A binder for this site faces a mixed chemical problem: it must cover exposed hydrophobic side chains while accommodating the charged groups beside them, which are costly to take out of water without a polar partner. The target is a DUF7878 domain-containing protein from Chitinophaga, and the binder is a nanobody. All structures and outcomes here are computed predictions, and none comes from an experiment.

Target sequence: MVKITFQITDTPTADTGLDALAYMEGDMQIHLHNTLFVSLPRTLLLDFAGFAQRWLDNHETSPSAYLPMNQEEAVLSIEKAGAGHYRITAANAEKGDFPPVKEEHVAEAFAKFLDELEKELRK

Starting nanobody: QVQLVESGGGLVQPGRSLRLSCAASGYTFSILYMAWYRQAPGKQRELVASILVGGRTNYADSVKGRFTISRDNGKNTVYLQMNSLKPEDTAVYYCNVDVTDYWGQGTQVTVSS

Numbering runs sequentially along each chain, not by an antibody scheme, and every edit is to the binder. Of its three binding loops, CDR1 initially sets F29 and L32 against leucines on the target's helices. Y33 of CDR1 joins S50 and N58 of CDR2 in hydrogen bonding to D19 in a target loop. In CDR3, V99 and T100 lie against target M69, and D101 forms a salt bridge with target R54.

Step 1, F29->Y + I51->S, gives a far poorer predicted binder than the start. F29 had rested on target L56 and L114, while I51 in CDR2 only grazed target L21. The variant cannot be placed reliably, so contacts do not explain the loss.

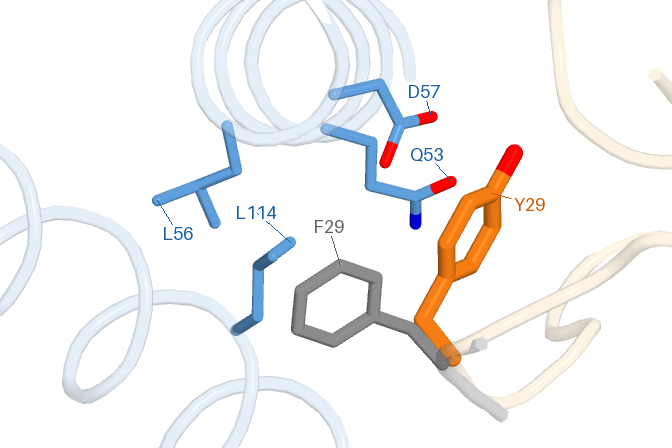
F29->Y overlaid on the earlier pose, with the old side chain gray, the new one orange and target Q53, L56, D57 and L114 blue. Dashes in these pictures mark polar contacts in a single prediction; the description keeps to bonds found in a majority of the models.

Step 2, V53->I + R56->S + T100->P, also underperforms badly in silico. In CDR2, V53 had covered target L121 and R122, and R56 target L21. No dependable pose emerges. Proline could distort CDR3 near target M69, but its effect is not isolated.

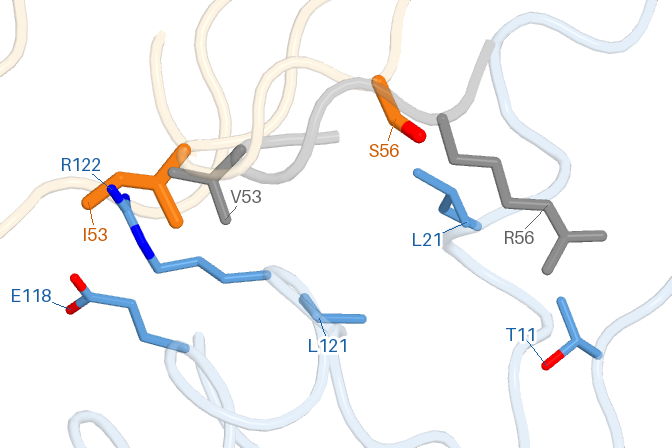
V53->I + R56->S near target L21, E118, L121 and R122.

In step 3, S30->T + L52->V + V53->P is predicted to diminish binding. Both CDR2 positions keep their partners, and V52 adds target L121. In CDR1, however, T30 touches target E118 without the hydrogen bond that serine made, a plausible cost.

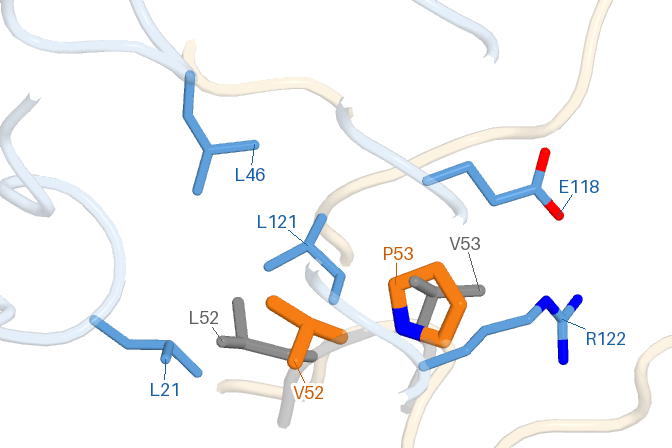
L52->V + V53->P beside target L21, L121 and R122.

Step 4, Y33->R + G54->N, is predicted to bind far more weakly. Besides bonding to target D19, Y33 had covered target L21, A22 and L46; G54 in CDR2 made little contact. Arginine might suit the aspartate yet fit its nonpolar neighbours poorly, though there is no trustworthy pose to check.

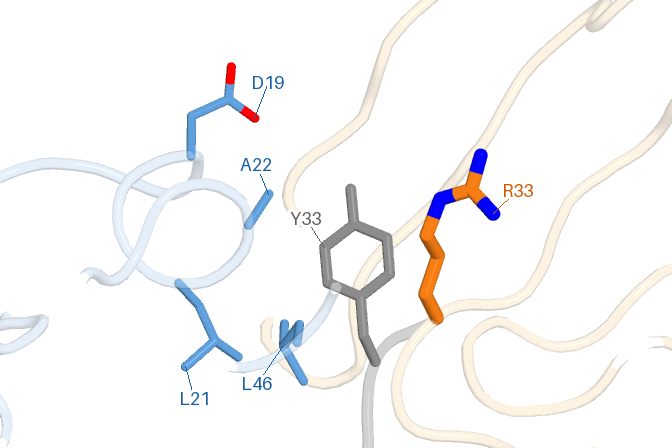
Y33->R among target D19, L21, A22 and L46.

Step 5 makes L52->F + N58->V and yields a much poorer predicted binder. Position 52 moves from target L21 to L46 and L121, and valine cannot reproduce the N58 hydrogen bond to target D19. The pose shifts and binder Y33 also loses D19, suggesting that the damage spreads beyond the edited positions.

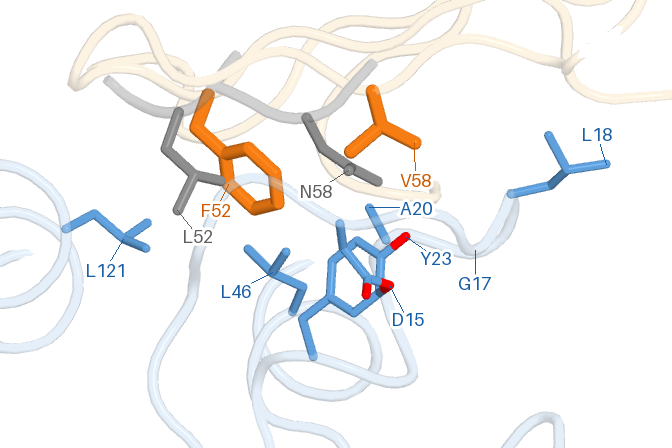
L52->F + N58->V with target L18, L46 and L121.

Step 6, F29->W + Y33->V + N58->H, underperforms in silico. W29 keeps the same target leucines, and H58 bonds to the backbone of target A14. But binder positions 33, 50 and 58 all lose their hydrogen bonds to target D19, a likely reason for the decline.

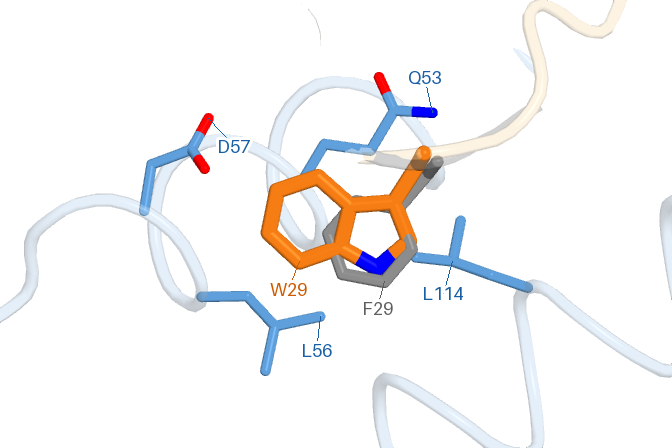
F29->W near target Q53, L56, D57 and L114.

With V53->I + T100->N, step 7 is predicted to diminish binding sharply. The original residues had met target L121 and R122, and target M69, respectively. These edits look modest, yet the pose becomes uncertain and offers no explanation.

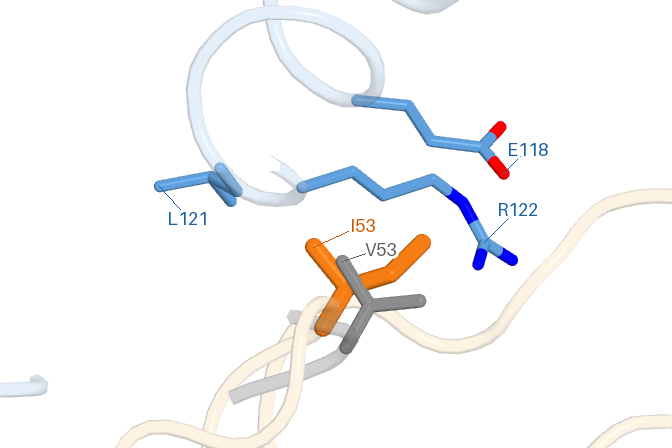
V53->I overlaid on the earlier pose, beside target E118, L121 and R122.

Step 8, L52->I + V99->T + T100->N, is a far poorer predicted binder. L52 had touched target L21, and V99 target A22, L46 and M69. A more polar CDR3 may suit that nonpolar patch less well, but without a reliable pose this is conjecture.

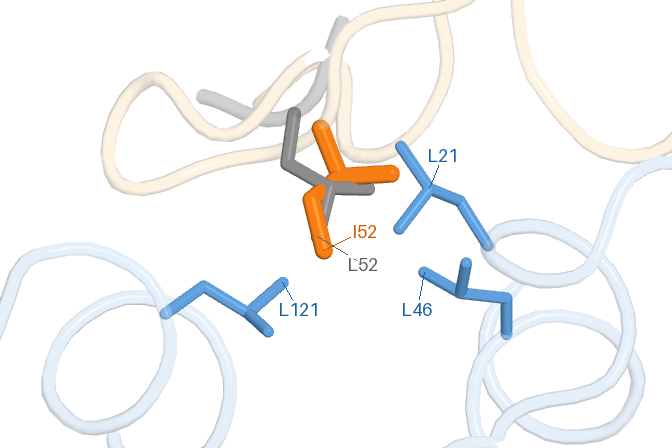
L52->I overlaid on the earlier pose, with target L21, L46 and L121.

Step 9, F29->Y + D98->Y, outperforms the start in silico. Y29 retains target L56 and L114 and adds A111. In CDR3, where D98 hardly reached the target, Y98 lies against target A49, G50 and Q53. Alanine and glycine leave a helix surface open, which may welcome a broad ring. Neither edit is tested alone, and both carry forward into the best design so far.

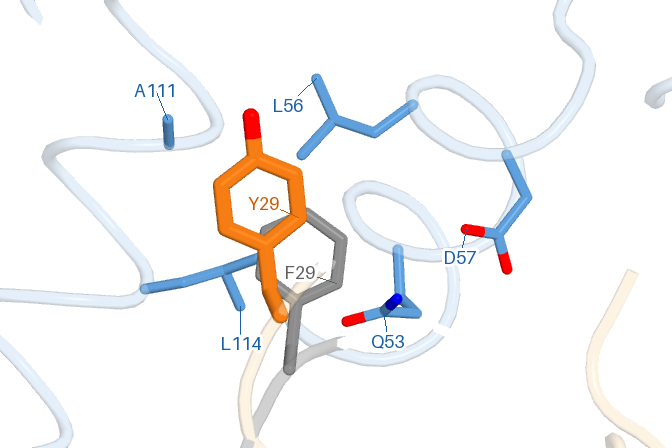
F29->Y with target L56, A111 and L114.

Step 10, Y33->W + Y98->S, is predicted to bind more weakly than this new design. W33 still donates a hydrogen bond to target D19 and covers its neighbours, whereas S98 merely brushes target G50. Losing the ring at 98 seems the likelier cost, although tryptophan may contribute.

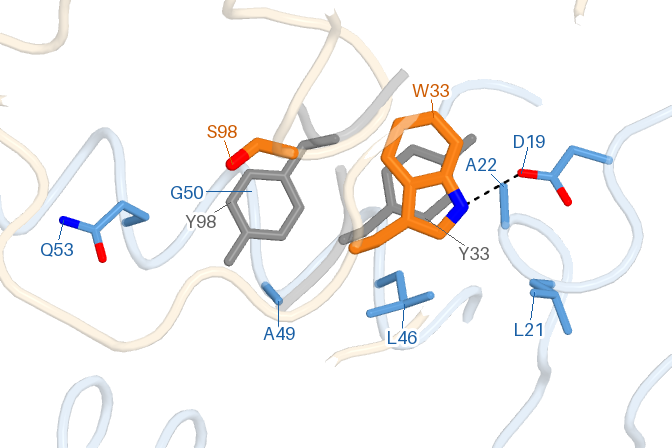
Y33->W + Y98->S with target D19, L46, A49, G50 and Q53.

In step 11, L32->I + Y33->I + Y98->E underperforms severely in silico. L32 had nestled against target L117, E118 and L121. The new contacts cannot be assigned with confidence, but isoleucine's side chain cannot hydrogen bond to target D19, and glutamate puts a charge where a ring had covered the helix.

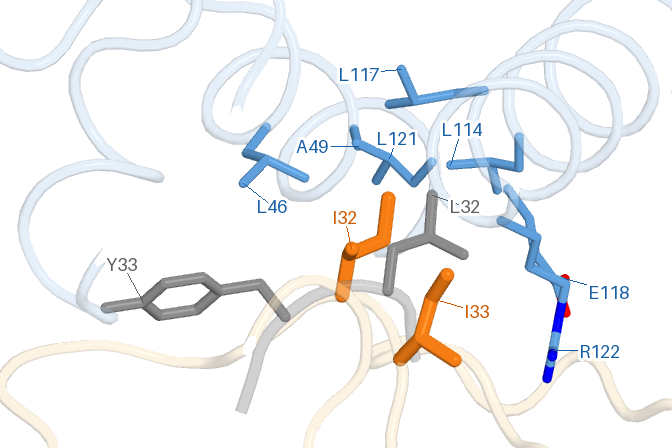
L32->I + Y33->I near target L46, L117, E118 and L121.

Step 12, Y33->T + I51->F, gives a much poorer predicted binder, with no settled pose. Threonine keeps a hydroxyl but probably lacks tyrosine's reach toward target D19. I51 was scarcely in contact, so added bulk there might instead disturb the nanobody itself.

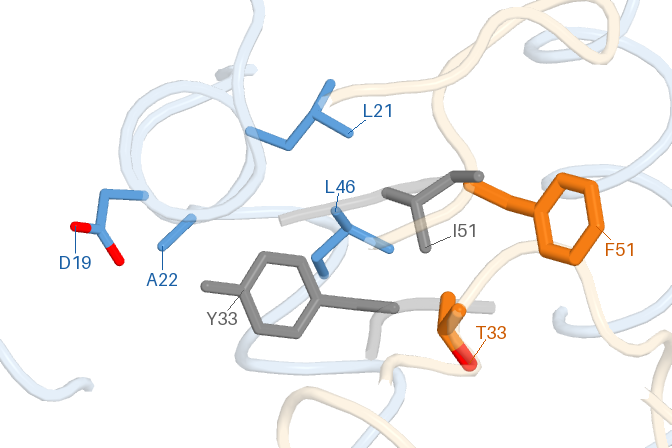
Y33->T + I51->F near target D19, L21, A22 and L46.

Step 13, Y27->L + L52->F + D101->P, is predicted to diminish binding greatly. L27 in CDR1 settles on target Q53, and F52 spreads over target L21, A22, L46 and L121. P101, though, loses the salt bridge to target R54 and may constrain CDR3. More packing does not guarantee a better prediction.

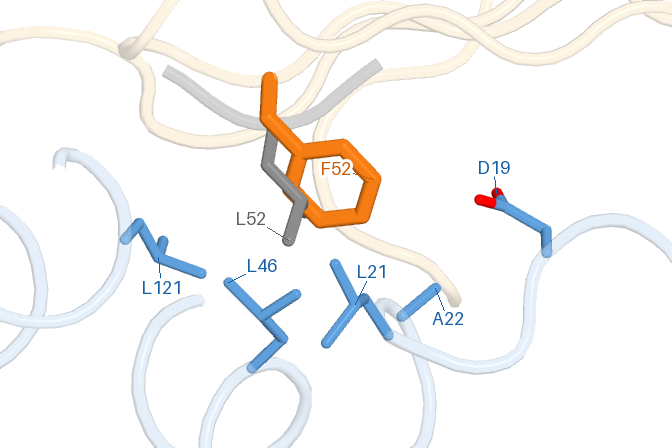
L52->F among target L21, A22, L46 and L121.

With L32->F + Y33->F, step 14 is predicted to bind far more weakly. F33 keeps nonpolar contacts but lacks the hydroxyl that bonded to target D19. F32 leaves target L121 and reaches target A49, which binder Y98 no longer covers. Either the missing bond or crowding between rings could be responsible.

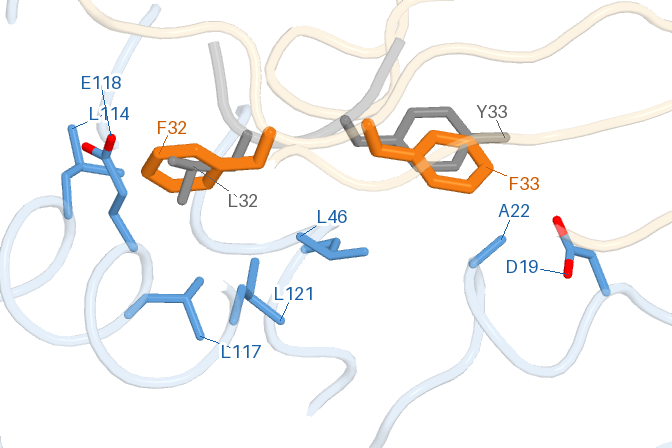
L32->F + Y33->F with target D19, L46, L114, L117 and L121.

Step 15, Y29->K + S50->R, underperforms in silico. K29 gains a salt bridge to target D115 but gives up L56 and A111. R50 finds no stable partner, and both it and binder N58 lack the earlier bonds to target D19. The new charge pair apparently cannot repay these losses.

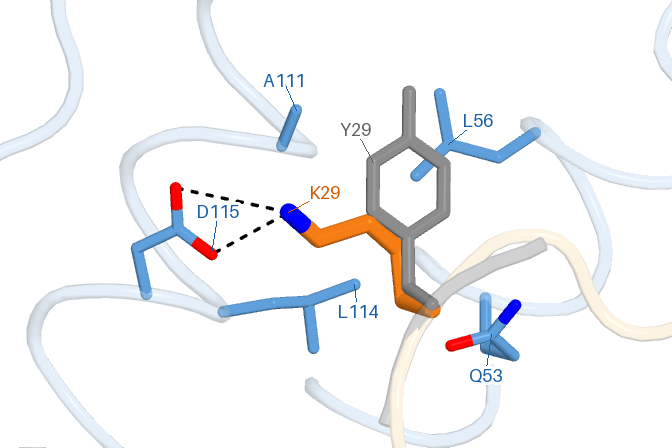
Y29->K near target L56, A111, L114 and D115.

Step 16 makes V53->Y + Y98->R, producing a far poorer predicted binder. Y53 hydrogen bonds to target E118 but leaves L121. R98 bonds to target Q53 and pairs with D57 while uncovering A49 and G50. Exposed polar bonds compete with water and may be worth less than the packing they replace.

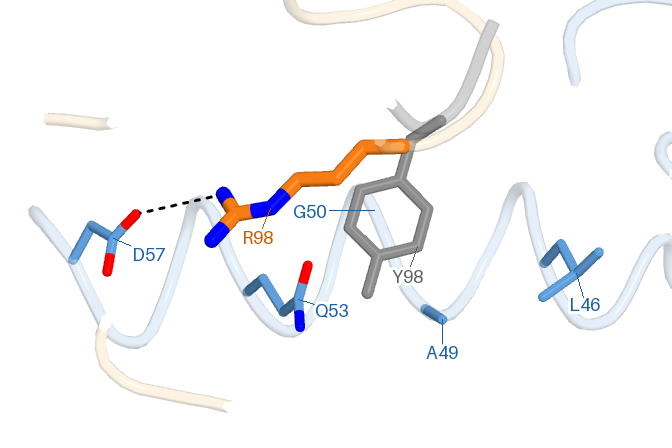
Y98->R beside target A49, G50, Q53 and D57.

Step 17, L52->D + N58->F, is predicted to boost binding. D52 eases away from target L21, while F58 trades the hydrogen bond to target D19 for packing on L18 and D19. Binder R56 and Y102 gain bonds to the target backbone at L121 and R54, respectively. A phenyl ring may cover this loop better than valine or histidine did, though those came with different companion edits. Both edits join the best design so far.

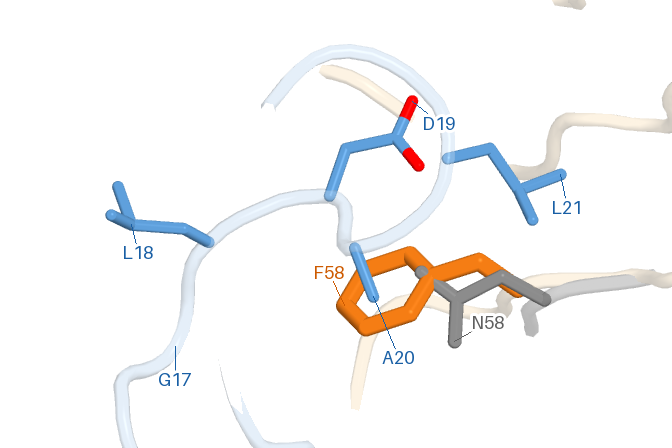
N58->F along the target loop from G17 to L21.

Step 18, V53->T + T100->Q + D101->E, is predicted to bind more tightly still. T100 had by now only skimmed the target; Q100 hydrogen bonds to target D47 and the L67 backbone and rests on M69. Glutamine may supply reach that the earlier asparagine lacked. T53 loosens its contact with the target helix, while E101 preserves packing on target G50 and a bond from its own backbone to target R54. All three edits are kept.

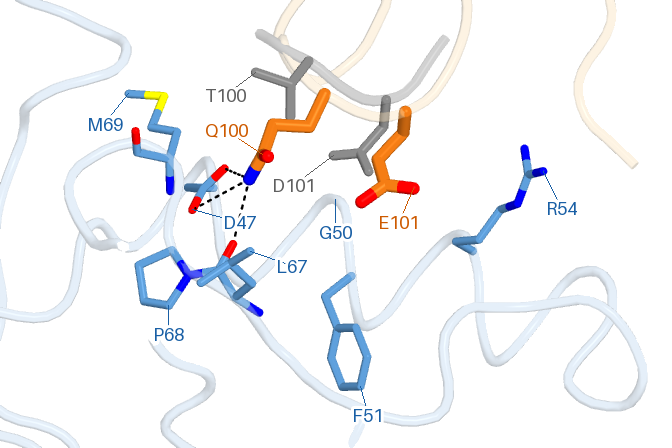
T100->Q + D101->E with target D47, G50, R54, L67 and M69.

Step 19, D52->P + T53->Y, greatly underperforms the best design so far in silico. D52 had settled against target L21 and L121, whereas P52 meets target Y23. Y53 gains hydrogen bonds to target E118 and R122, but binder Y33 loses target A22 and L46. Reshaping CDR2 may therefore disturb the neighbouring packing.

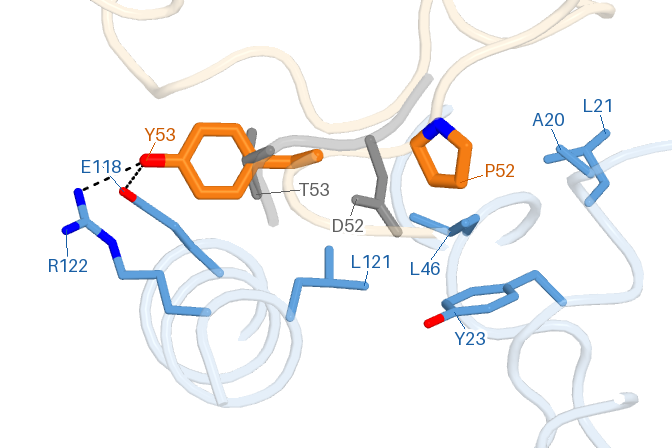
D52->P + T53->Y near target L21, Y23, E118, L121 and R122.

The best design overall comes from step 18 and is a far better predicted binder than the start, with a confidently modelled interface. It carries F29->Y + L52->D + V53->T + N58->F + D98->Y + T100->Q + D101->E.

Final sequence: QVQLVESGGGLVQPGRSLRLSCAASGYTYSILYMAWYRQAPGKQRELVASIDTGGRTFYADSVKGRFTISRDNGKNTVYLQMNSLKPEDTAVYYCNVYVQEYWGQGTQVTVSS

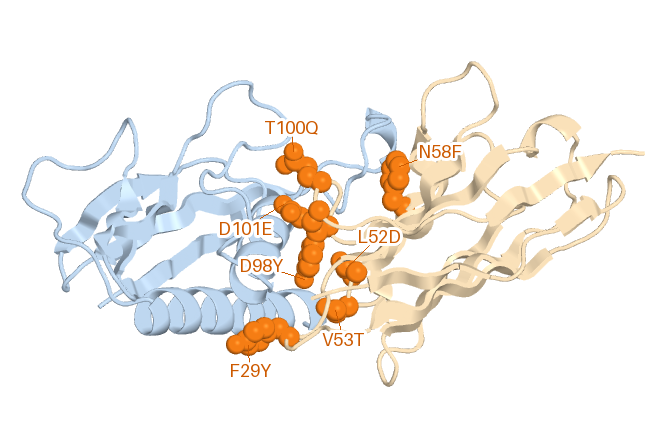
The final complex, with the target pale blue, the binder pale orange and side chains that differ from the start as orange spheres.

Because the edits come in groups, preferences at single positions remain inferences. On the target's helices, the predictions favor an aromatic ring at binder position 29 against target L56, A111 and L114, leucine at 32 among the target leucines, and tyrosine at 98 over target A49 and G50. Around target D19, they favor binder Y33, which combines a hydrogen bond with nonpolar coverage, supported by a small donor at 50 and phenylalanine at 58. In CDR3 they favor a long amide at 100, reaching target D47 and the L67 backbone, and an acidic residue at 101. Small polar residues are accommodated at 52 and 53.

The predictions disfavor designs that replace binder Y33, put aromatic bulk at 52 or 53, or introduce proline at the tested CDR2 and CDR3 positions. They also argue against exchanging the rings at 29 and 98 for charged side chains, even when a new salt bridge forms.